Student: The target is the DUF3168 domain-containing protein: MYEQIHGSMKAFVYDSLPANTFAYHDQVPEELVIPSVYYPILSINDDKTSKDHYTLLYTMVVRFFYATTDKAMQAAEKVANKIRSNGYKVHLRNEDGSESIDTIYFRRVTTAPSGVGSAQLTMIFEYQQAYVN

The starting minibinder is: HEHEHGHENEEARKYIRKLQSQISKLLIRAGQPNISKEERKKIIEKLEEKYEELEEYVKKYSSDKHIKASVEYLKNEIKEAEELHENQ

Here is the predicted structure of the unmutated complex.
């Protein structure tokens, strides 16, 4: 489930960017090529929604690297606006790349500059799981 | 064959990183609010030289689609800066 959620979010962000944008996954390299995007590991927390249900709450902070900070912000805002125009939701992707009926729901989408030529997009989202005992 | 692929990609990426750093600095200076028209014109001329370097560069490394995308991006940034300041 983590890998499917993480992969679906990476693909959603990547598909919102120009084709063949560089992608970095583990560490931001000391020497990076622009335009590029950095995908962190997801932060995962439990968020109790009812007596018998817990919702996993995910935080993903994506960084964008462009020639100027304004351009990096435009890239971050393009993704954020796509989330907003989709009604604050995105479908999971199946292993074959097709869209699942399962849906990720966004709680918060925020953009901010993060240095010269750099911006970040903070996404907080949930995928509810039912626990039965 | 691993050595050849890795070495080729690294040299290409090293050169584009040099060009992007030079271009980014010029774009940032050209966009500063206190810059004189004369200094901005000089920066635009330097950006035109970088545009030509990008065109020559891509001929050598046209097989790397990510490098081609980076080159096209940088060329578009230069073109946008030229158009913005030519209308001033």
């Amino acid at each position: 489930m983590y890998e499917q959620i993480h992969g679906s979010m990476k693909a959603f962000v990547y598909d919102s960017l120009p084709a063949n944008t560089f992608a970095y996954h583990d560490q931001v390299p000391e020497e990076l090529v622009i335009p590029s995007v950095y995908y962190p590991i997801l932060s995962i927390n439990d968020d109790k929604t009812s007596k018998d249900h817990y919702t996993l709450l995910y935080t993903m902070v994506v960084r964008f690297f462009y020639a100027t900070t304004d351009k990096a912000m435009q890239a971050a805002e393009k993704v954020a606006n796509k989330i907003r125009s989709n009604g604050y939701k995105v479908h999971l992707r199946n292993e074959d790349g097709s869209e699942s009926i399962d849906t990720i729901y966004f709680r918060r989408v925020t953009t901010a500059p993060s240095g010269v030529g750099s911006a970040q997009l903070t996404m907080i989202f949930e995928y509810q799981q039912a626990y039965v005992n | 064959h691993e050595h050849e692929h890795g070495h080729e990609n690294e040299e290409a990426r090293k050169y584009i990183r040099k060009l992007q750093s030079q271009i980014s600095k010029l774009l940032i200076r050209a966009g500063q609010p206190n810059i004189s028209k004369e200094e901005r014109k000089k920066i635009i001329e330097k950006l035109e030289e970088k545009y030509e370097e990008l065109e020559e560069y891509v001929k050598k490394y046209s097989s790397d689609k990510h490098i081609k995308a980076s080159v096209e991006y940088l060329k578009n940034e230069i073109k946008e800066a030229e158009e913005l300041h030519e209308n001033q």

Tutor: All structures and binding effects here are computed estimates, which only experiments could confirm.

Student: Binder Gly31, in helix 1, has no lasting contact with the target. Could you check whether Gly31Tyr gives the target a stronger partner?

Tutor: Yes, a stronger partner is predicted, and the mutation is kept. Tyr31 lies against target Ala67 and Thr68, probably supplying surface that glycine lacks. The pose also shifts: binder Ser21 gains contacts with target Glu31 and Leu32, while binder Arg13 leaves target Phe22 and Val33.

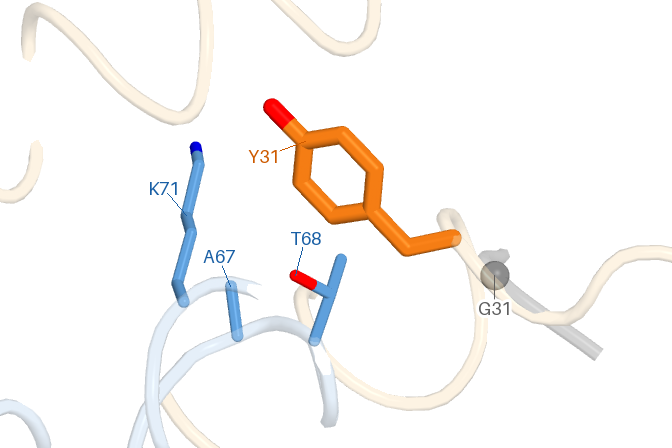
Gly31Tyr, with the old binder overlaid on the new pose, shows the old residue in gray, the new in orange and target Ala67, Thr68 and Lys71 in blue. Each close-up shows one of several predicted models, with close polar atoms joined by dashes; a bond that most other predictions lack is treated as absent in the text.

Student: In binder helix 3, Tyr73 rests on target Ile34 and Pro35, and Glu77 forms a salt bridge with target Lys71. Does Tyr73Leu with Glu77Tyr compromise recognition?

Tutor: Yes, predicted recognition is severely compromised, and no reliable pose emerges. Losing the aromatic ring, the charge pair or both could be responsible.

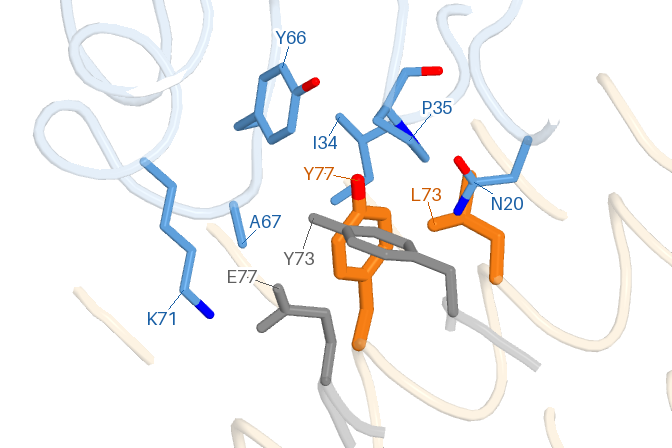
Tyr73Leu and Glu77Tyr are overlaid on the earlier pose near target Ile34, Pro35 and Lys71.

Student: Binder Ser21, in helix 1, touches target Glu31 and hydrogen-bonds to the backbone of target Leu32. Is Ser21Tyr affinity-enhancing, affinity-reducing or affinity-neutral?

Tutor: Affinity-reducing, by prediction. Tyrosine touches both residues, but that hydrogen bond disappears, as does one from binder Lys25 to the backbone of target Glu30. The ring may be too bulky beside this target loop.

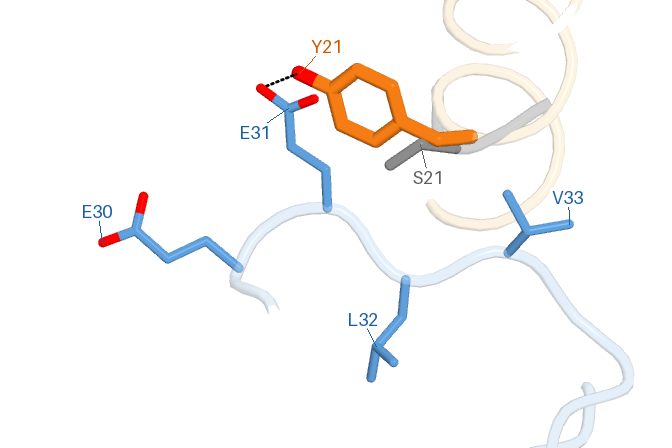
Ser21Tyr is shown beside target Glu30, Glu31 and Leu32.

Student: Another variant pairs Ser21Ala with Tyr61Leu, at a helix 2 position without stable target contact. Is it likely to gain or lose affinity?

Tutor: It is predicted to gain affinity, and both mutations carry forward. Ala21 still touches target Glu31, and binder His66 gains contact with target Asn20, while Leu61 stays off the interface. The same two hydrogen bonds vanish as with tyrosine, so they seem dispensable, though neither mutation can be credited alone.

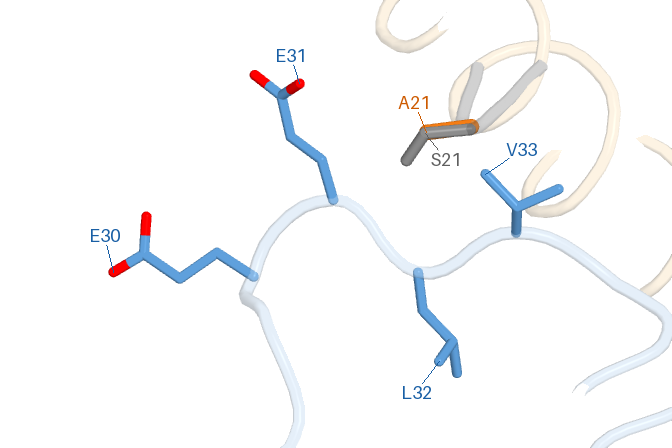
Ser21Ala is shown with target Glu30, Glu31 and Leu32.

Student: Binder Ser24, in helix 1, sits against target Val33 and Ile34 and hydrogen-bonds to the latter's backbone. Binder Tyr73 covers target Ile34 and Pro35. True or false: Ser24Phe with Tyr73Ile changes binding very little.

Tutor: False; predicted binding deteriorates sharply, with no dependable pose. Phenylalanine may crowd the target backbone, and isoleucine cannot offer tyrosine's flat face.

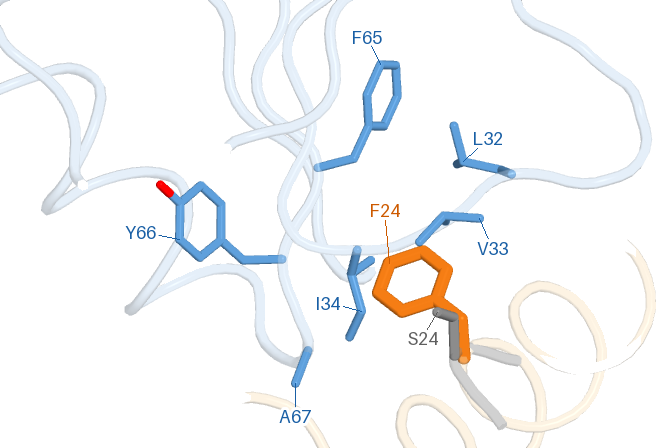
Ser24Phe is overlaid on the earlier pose near target Val33 and Ile34.

Student: In helix 3, binder His66 touches target Asn20, and Tyr73 still meets target Ile34 and Pro35. If we introduce His66Lys and Tyr73Trp, should we expect improvement?

Tutor: No, expect a decline. Trp73 keeps those contacts and adds target Tyr66, but binder Lys66 only grazes target Ala19, and binder Arg17 loses target Val33. Those losses may outweigh the larger ring's gain.

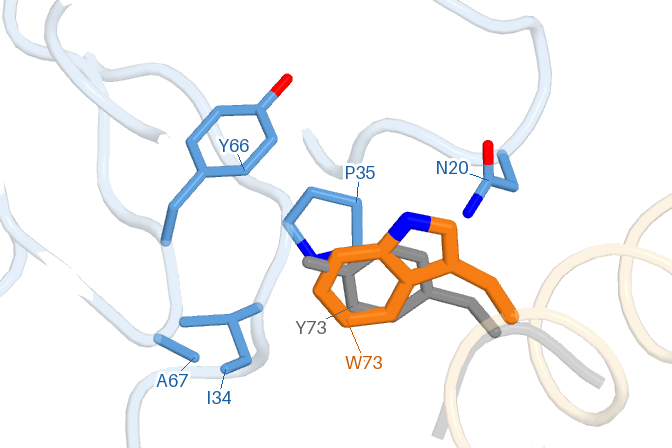
Tyr73Trp is shown with target Ile34, Pro35 and Tyr66.

Student: Binder Ala21 touches target Glu31. Does Ala21Tyr give the target a stronger partner than the best design so far?

Tutor: No, a much weaker one is predicted. Tyrosine reaches target Glu31 and Leu32, but binder Arg17 loses target Val33. Again, this position seems to prefer a small side chain.

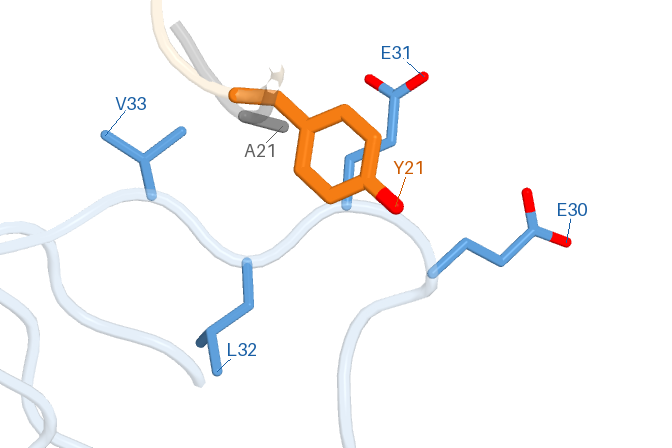
Ala21Tyr is shown beside target Glu31, Leu32 and Val33.

Student: Does Tyr73Arg alone, replacing the ring over target Ile34 and Pro35, compromise recognition?

Tutor: Yes, modelled recognition suffers greatly, and the binder has no convincing placement. A flexible, charged side chain is probably a poor match for this nonpolar patch.

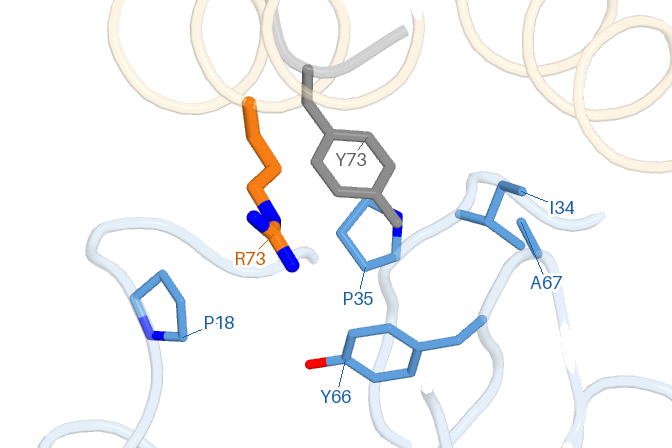
Tyr73Arg is shown with target Ile34, Pro35 and Tyr66.

Student: Binder Ile28, in helix 1, contacts target Ala67, and Gln32, in the following loop, brushes target Val116. How would you categorise Ile28Thr with Gln32Glu?

Tutor: As affinity-reducing in the predictions. Neither new residue holds a target contact, and binder His66 and Ala69 both lose target Asn20. Threonine's smaller nonpolar surface may contribute, as may the added charge.

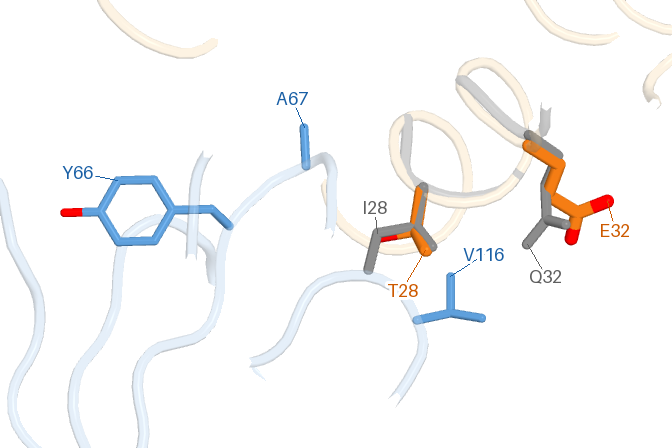
Ile28Thr and Gln32Glu are shown with target Tyr66, Ala67 and Val116.

Student: Binder Tyr31 lies against target Ala67 and Thr68. Is the Tyr31Ile variant likely to gain or lose affinity?

Tutor: It is expected to lose a great deal, and its pose is uncertain. Hydrophobicity alone seems insufficient here; tyrosine's reach and flat shape probably matter.

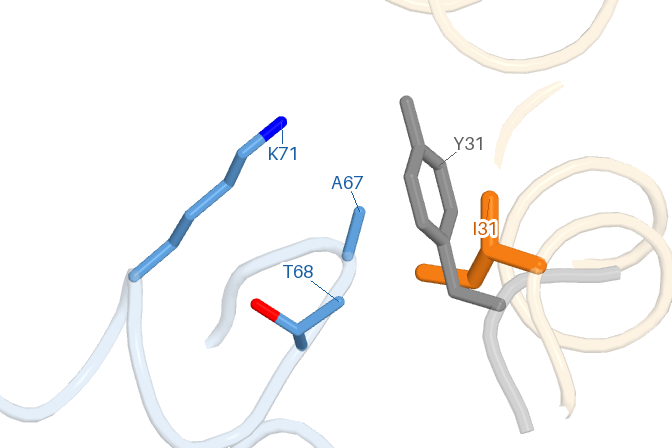
Tyr31Ile is shown near target Ala67, Thr68 and Lys71.

Student: Binder Ile44, in helix 2, has no regular target contact. His66 touches target Asn20, Tyr73 covers target Ile34 and Pro35, and neighbouring binder Leu74 just reaches that Ile34. True or false: combining Ile44Leu, His66Lys, Tyr73Trp and Leu74Tyr changes binding very little.

Tutor: False; predicted binding improves, and all four enter the best design so far. Tyr74 hydrogen-bonds to the backbone of target Ile34, and Lys66 to that of target Thr21. Trp73 spreads across target Asn20, Ile34, Pro35 and Tyr66. Since His66Lys with Tyr73Trp fares worse without the other two, those additions make the difference. Tyr74 is the likelier cause, because Leu44 remains off the interface.

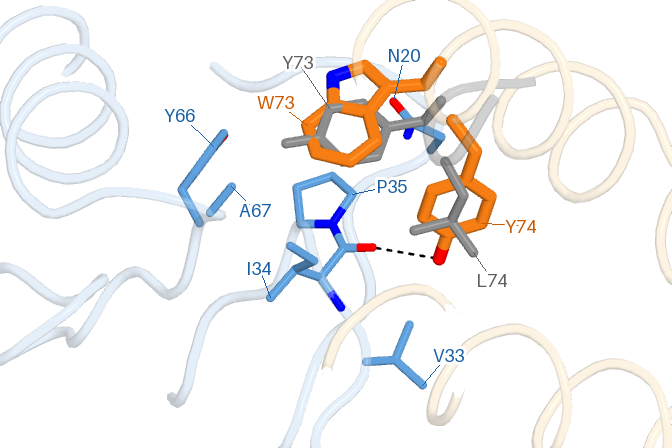
Tyr73Trp and Leu74Tyr are shown with target Asn20, Ile34, Pro35 and Tyr66.

Student: Binder Ile28 now only skims target Ile34, Tyr66 and Ala67. Should we expect Ile28Lys to improve the binder?

Tutor: No, expect no meaningful change, so Ile28 stays. Lysine rests against target Ala67, its carbon chain perhaps standing in for isoleucine.

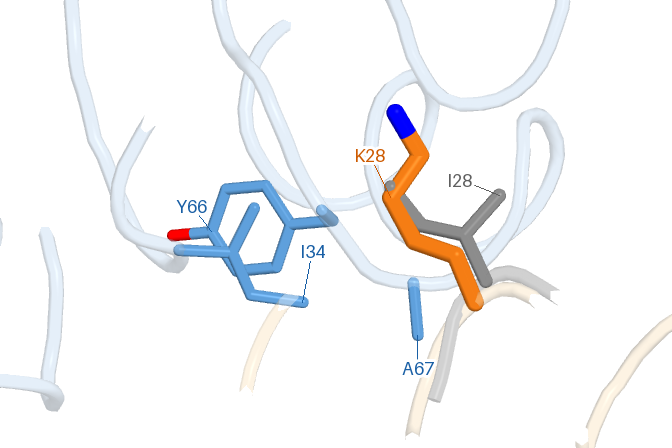
Ile28Lys is shown beside target Ile34, Tyr66 and Ala67.

Student: Binder Ser24 still bonds to the backbone of target Ile34, and binder Glu77 pairs with target Lys71. Could you check whether Ser24Tyr with Glu77Gln makes a stronger partner?

Tutor: No, the prediction is a far weaker one, without a trustworthy pose. Tyrosine probably cannot fit where serine does, and neutral glutamine gives up the salt bridge. Their separate effects are unknown.

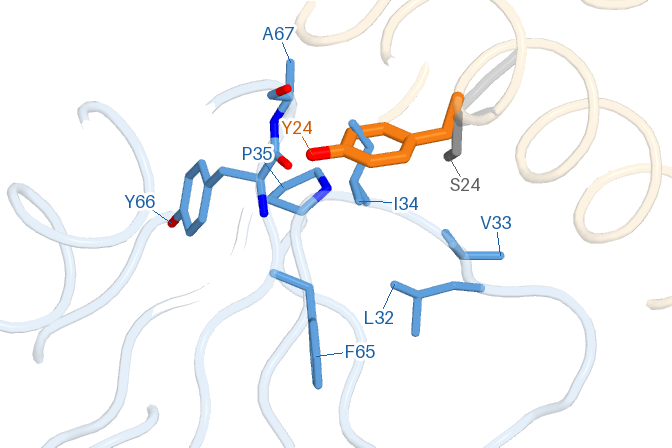
Ser24Tyr is overlaid on the earlier pose near target Val33, Ile34 and Pro35.

Student: Along binder helix 1, Arg17 touches target Phe22, Gln20 meets target Val33, Ala21 grazes target Glu31 through Val33, and Ser24 holds target Val33 and Ile34. Do Arg17His, Gln20Val, Ala21Leu and Ser24Asp together compromise recognition?

Tutor: Yes, computed recognition is badly compromised, leaving no clear pose. Extra bulk at 21 or a charge against the nonpolar loop residues at 24 could explain it, but no single mutation can be blamed.

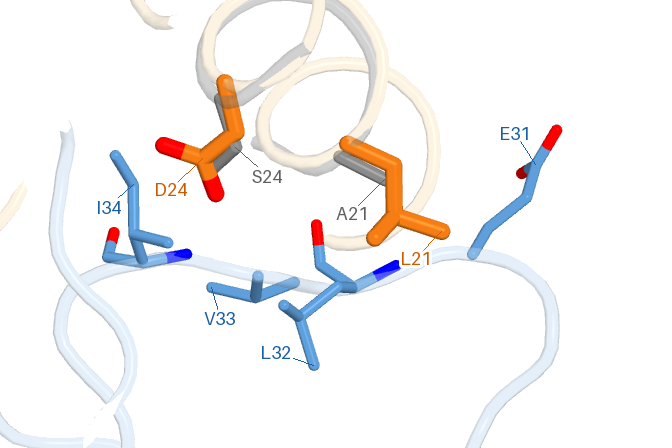
Ser24Asp and Ala21Leu are overlaid on the earlier pose beside target Glu31, Leu32, Val33 and Ile34.

Student: Binder Glu80, in helix 3, also forms a salt bridge with target Lys71. Does Glu80Phe count as affinity-enhancing, affinity-reducing or affinity-neutral?

Tutor: Strongly affinity-reducing, by prediction, and the binder cannot be placed reliably. Phenylalanine cannot form that bridge, which suggests the charge matters even with binder Glu77 present.

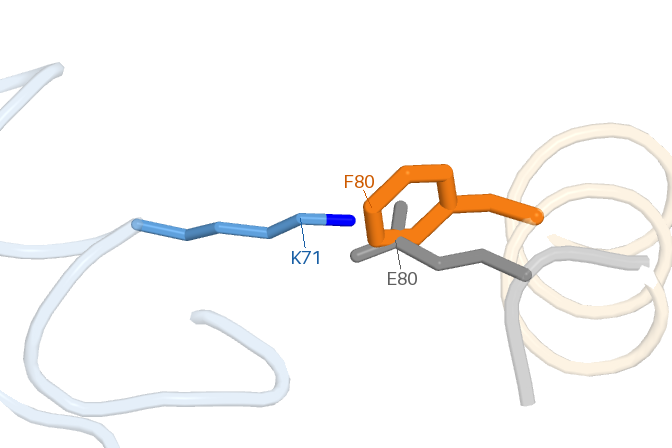
Glu80Phe is shown with target Lys71.

Student: Binder Arg17 leans on target Phe22. Is the Arg17Tyr variant likely to gain or lose affinity?

Tutor: A gain is predicted, making this the best design so far. Tyr17 keeps target Phe22, adds target Glu31 and Val33, and hydrogen-bonds to target Tyr24 and the Glu31 backbone. A ring tipped with a hydroxyl seems to suit this mix of nonpolar surface and polar partners.

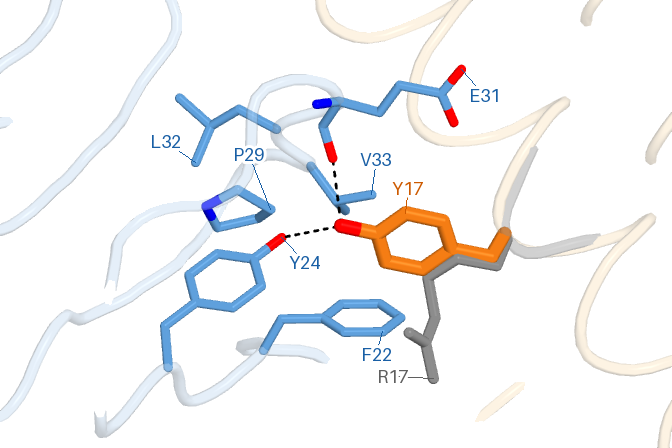
Arg17Tyr is shown among target Phe22, Tyr24, Glu31 and Val33.

Student: Binder Tyr17 holds that network, while binder Lys66 now touches target Asn20 and hydrogen-bonds to target Tyr14. True or false: Tyr17Met with Lys66Met changes binding very little.

Tutor: False; modelled binding deteriorates. Met17 retains only target Phe22, and Met66 touches target Asn20 and Phe22. Both positions lose their hydrogen bonds, a plausible cost that cannot be divided between them.

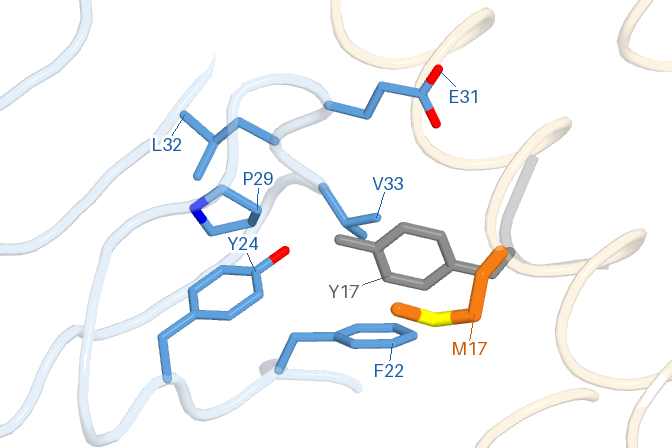
Tyr17Met is shown among target Phe22, Tyr24, Glu31 and Val33.

Student: Binder Glu82, in helix 3, makes no persistent target contact. If we introduce Glu82Lys, should we expect improvement?

Tutor: No, expect no meaningful change, and Glu82 stays. Lysine does not engage the target either, which probably explains why reversing the charge is tolerated.

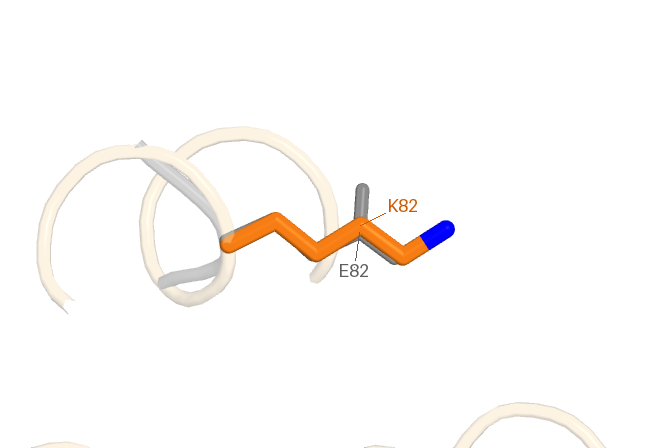
Glu82Lys is shown with no target residue close enough to draw.

Student: Which design is best overall?

Tutor: The one carrying Arg17Tyr, Ser21Ala, Gly31Tyr, Ile44Leu, Tyr61Leu, His66Lys, Tyr73Trp and Leu74Tyr. It is predicted to bind far better than the start, with a confidently modelled interface.

Its sequence is: HEHEHGHENEEARKYIYKLQAQISKLLIRAYQPNISKEERKKILEKLEEKYEELEEYVKKLSSDKKIKASVEWYKNEIKEAEELHENQ

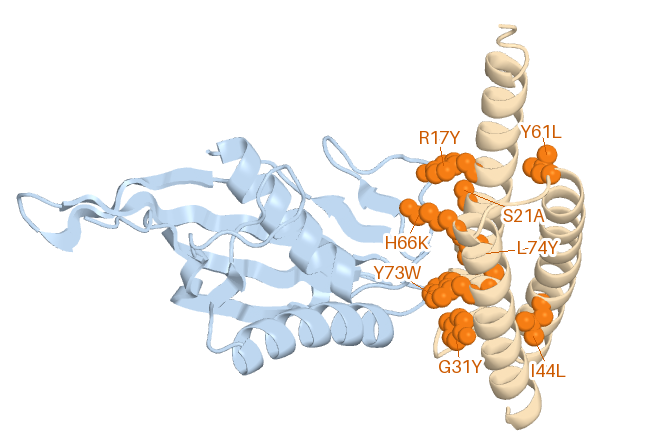
The final complex shows the target in pale blue, the binder in pale orange and side chains that differ from the start as orange spheres.

Student: What does this target want from a binder?

Tutor: The predictions favor aromatic residues on binder helices 1 and 3. Tyr17 sits by target Phe22, Tyr24 and Val33, Tyr31 by target Ala67 and Thr68, and a ring at 73 over target Ile34 and Pro35. Tryptophan at 73 is favored only in the combination that includes Tyr74, which bonds to the target backbone.

They also favor small residues facing the target loop from Glu31 to Ile34: alanine at binder position 21 and a hydrogen-bonding serine at 24, although the evidence for 24 comes from combined mutations. Binder Glu77 and Glu80 pair with target Lys71, with the clearer case for Glu80, while binder Lys66 adds a hydrogen bond. Positions 28 and 82 tolerate lysine.

The predictions argue against bulk at 21 or 24, nonaromatic replacements at 31 or 73, and removing the negative charges opposite target Lys71.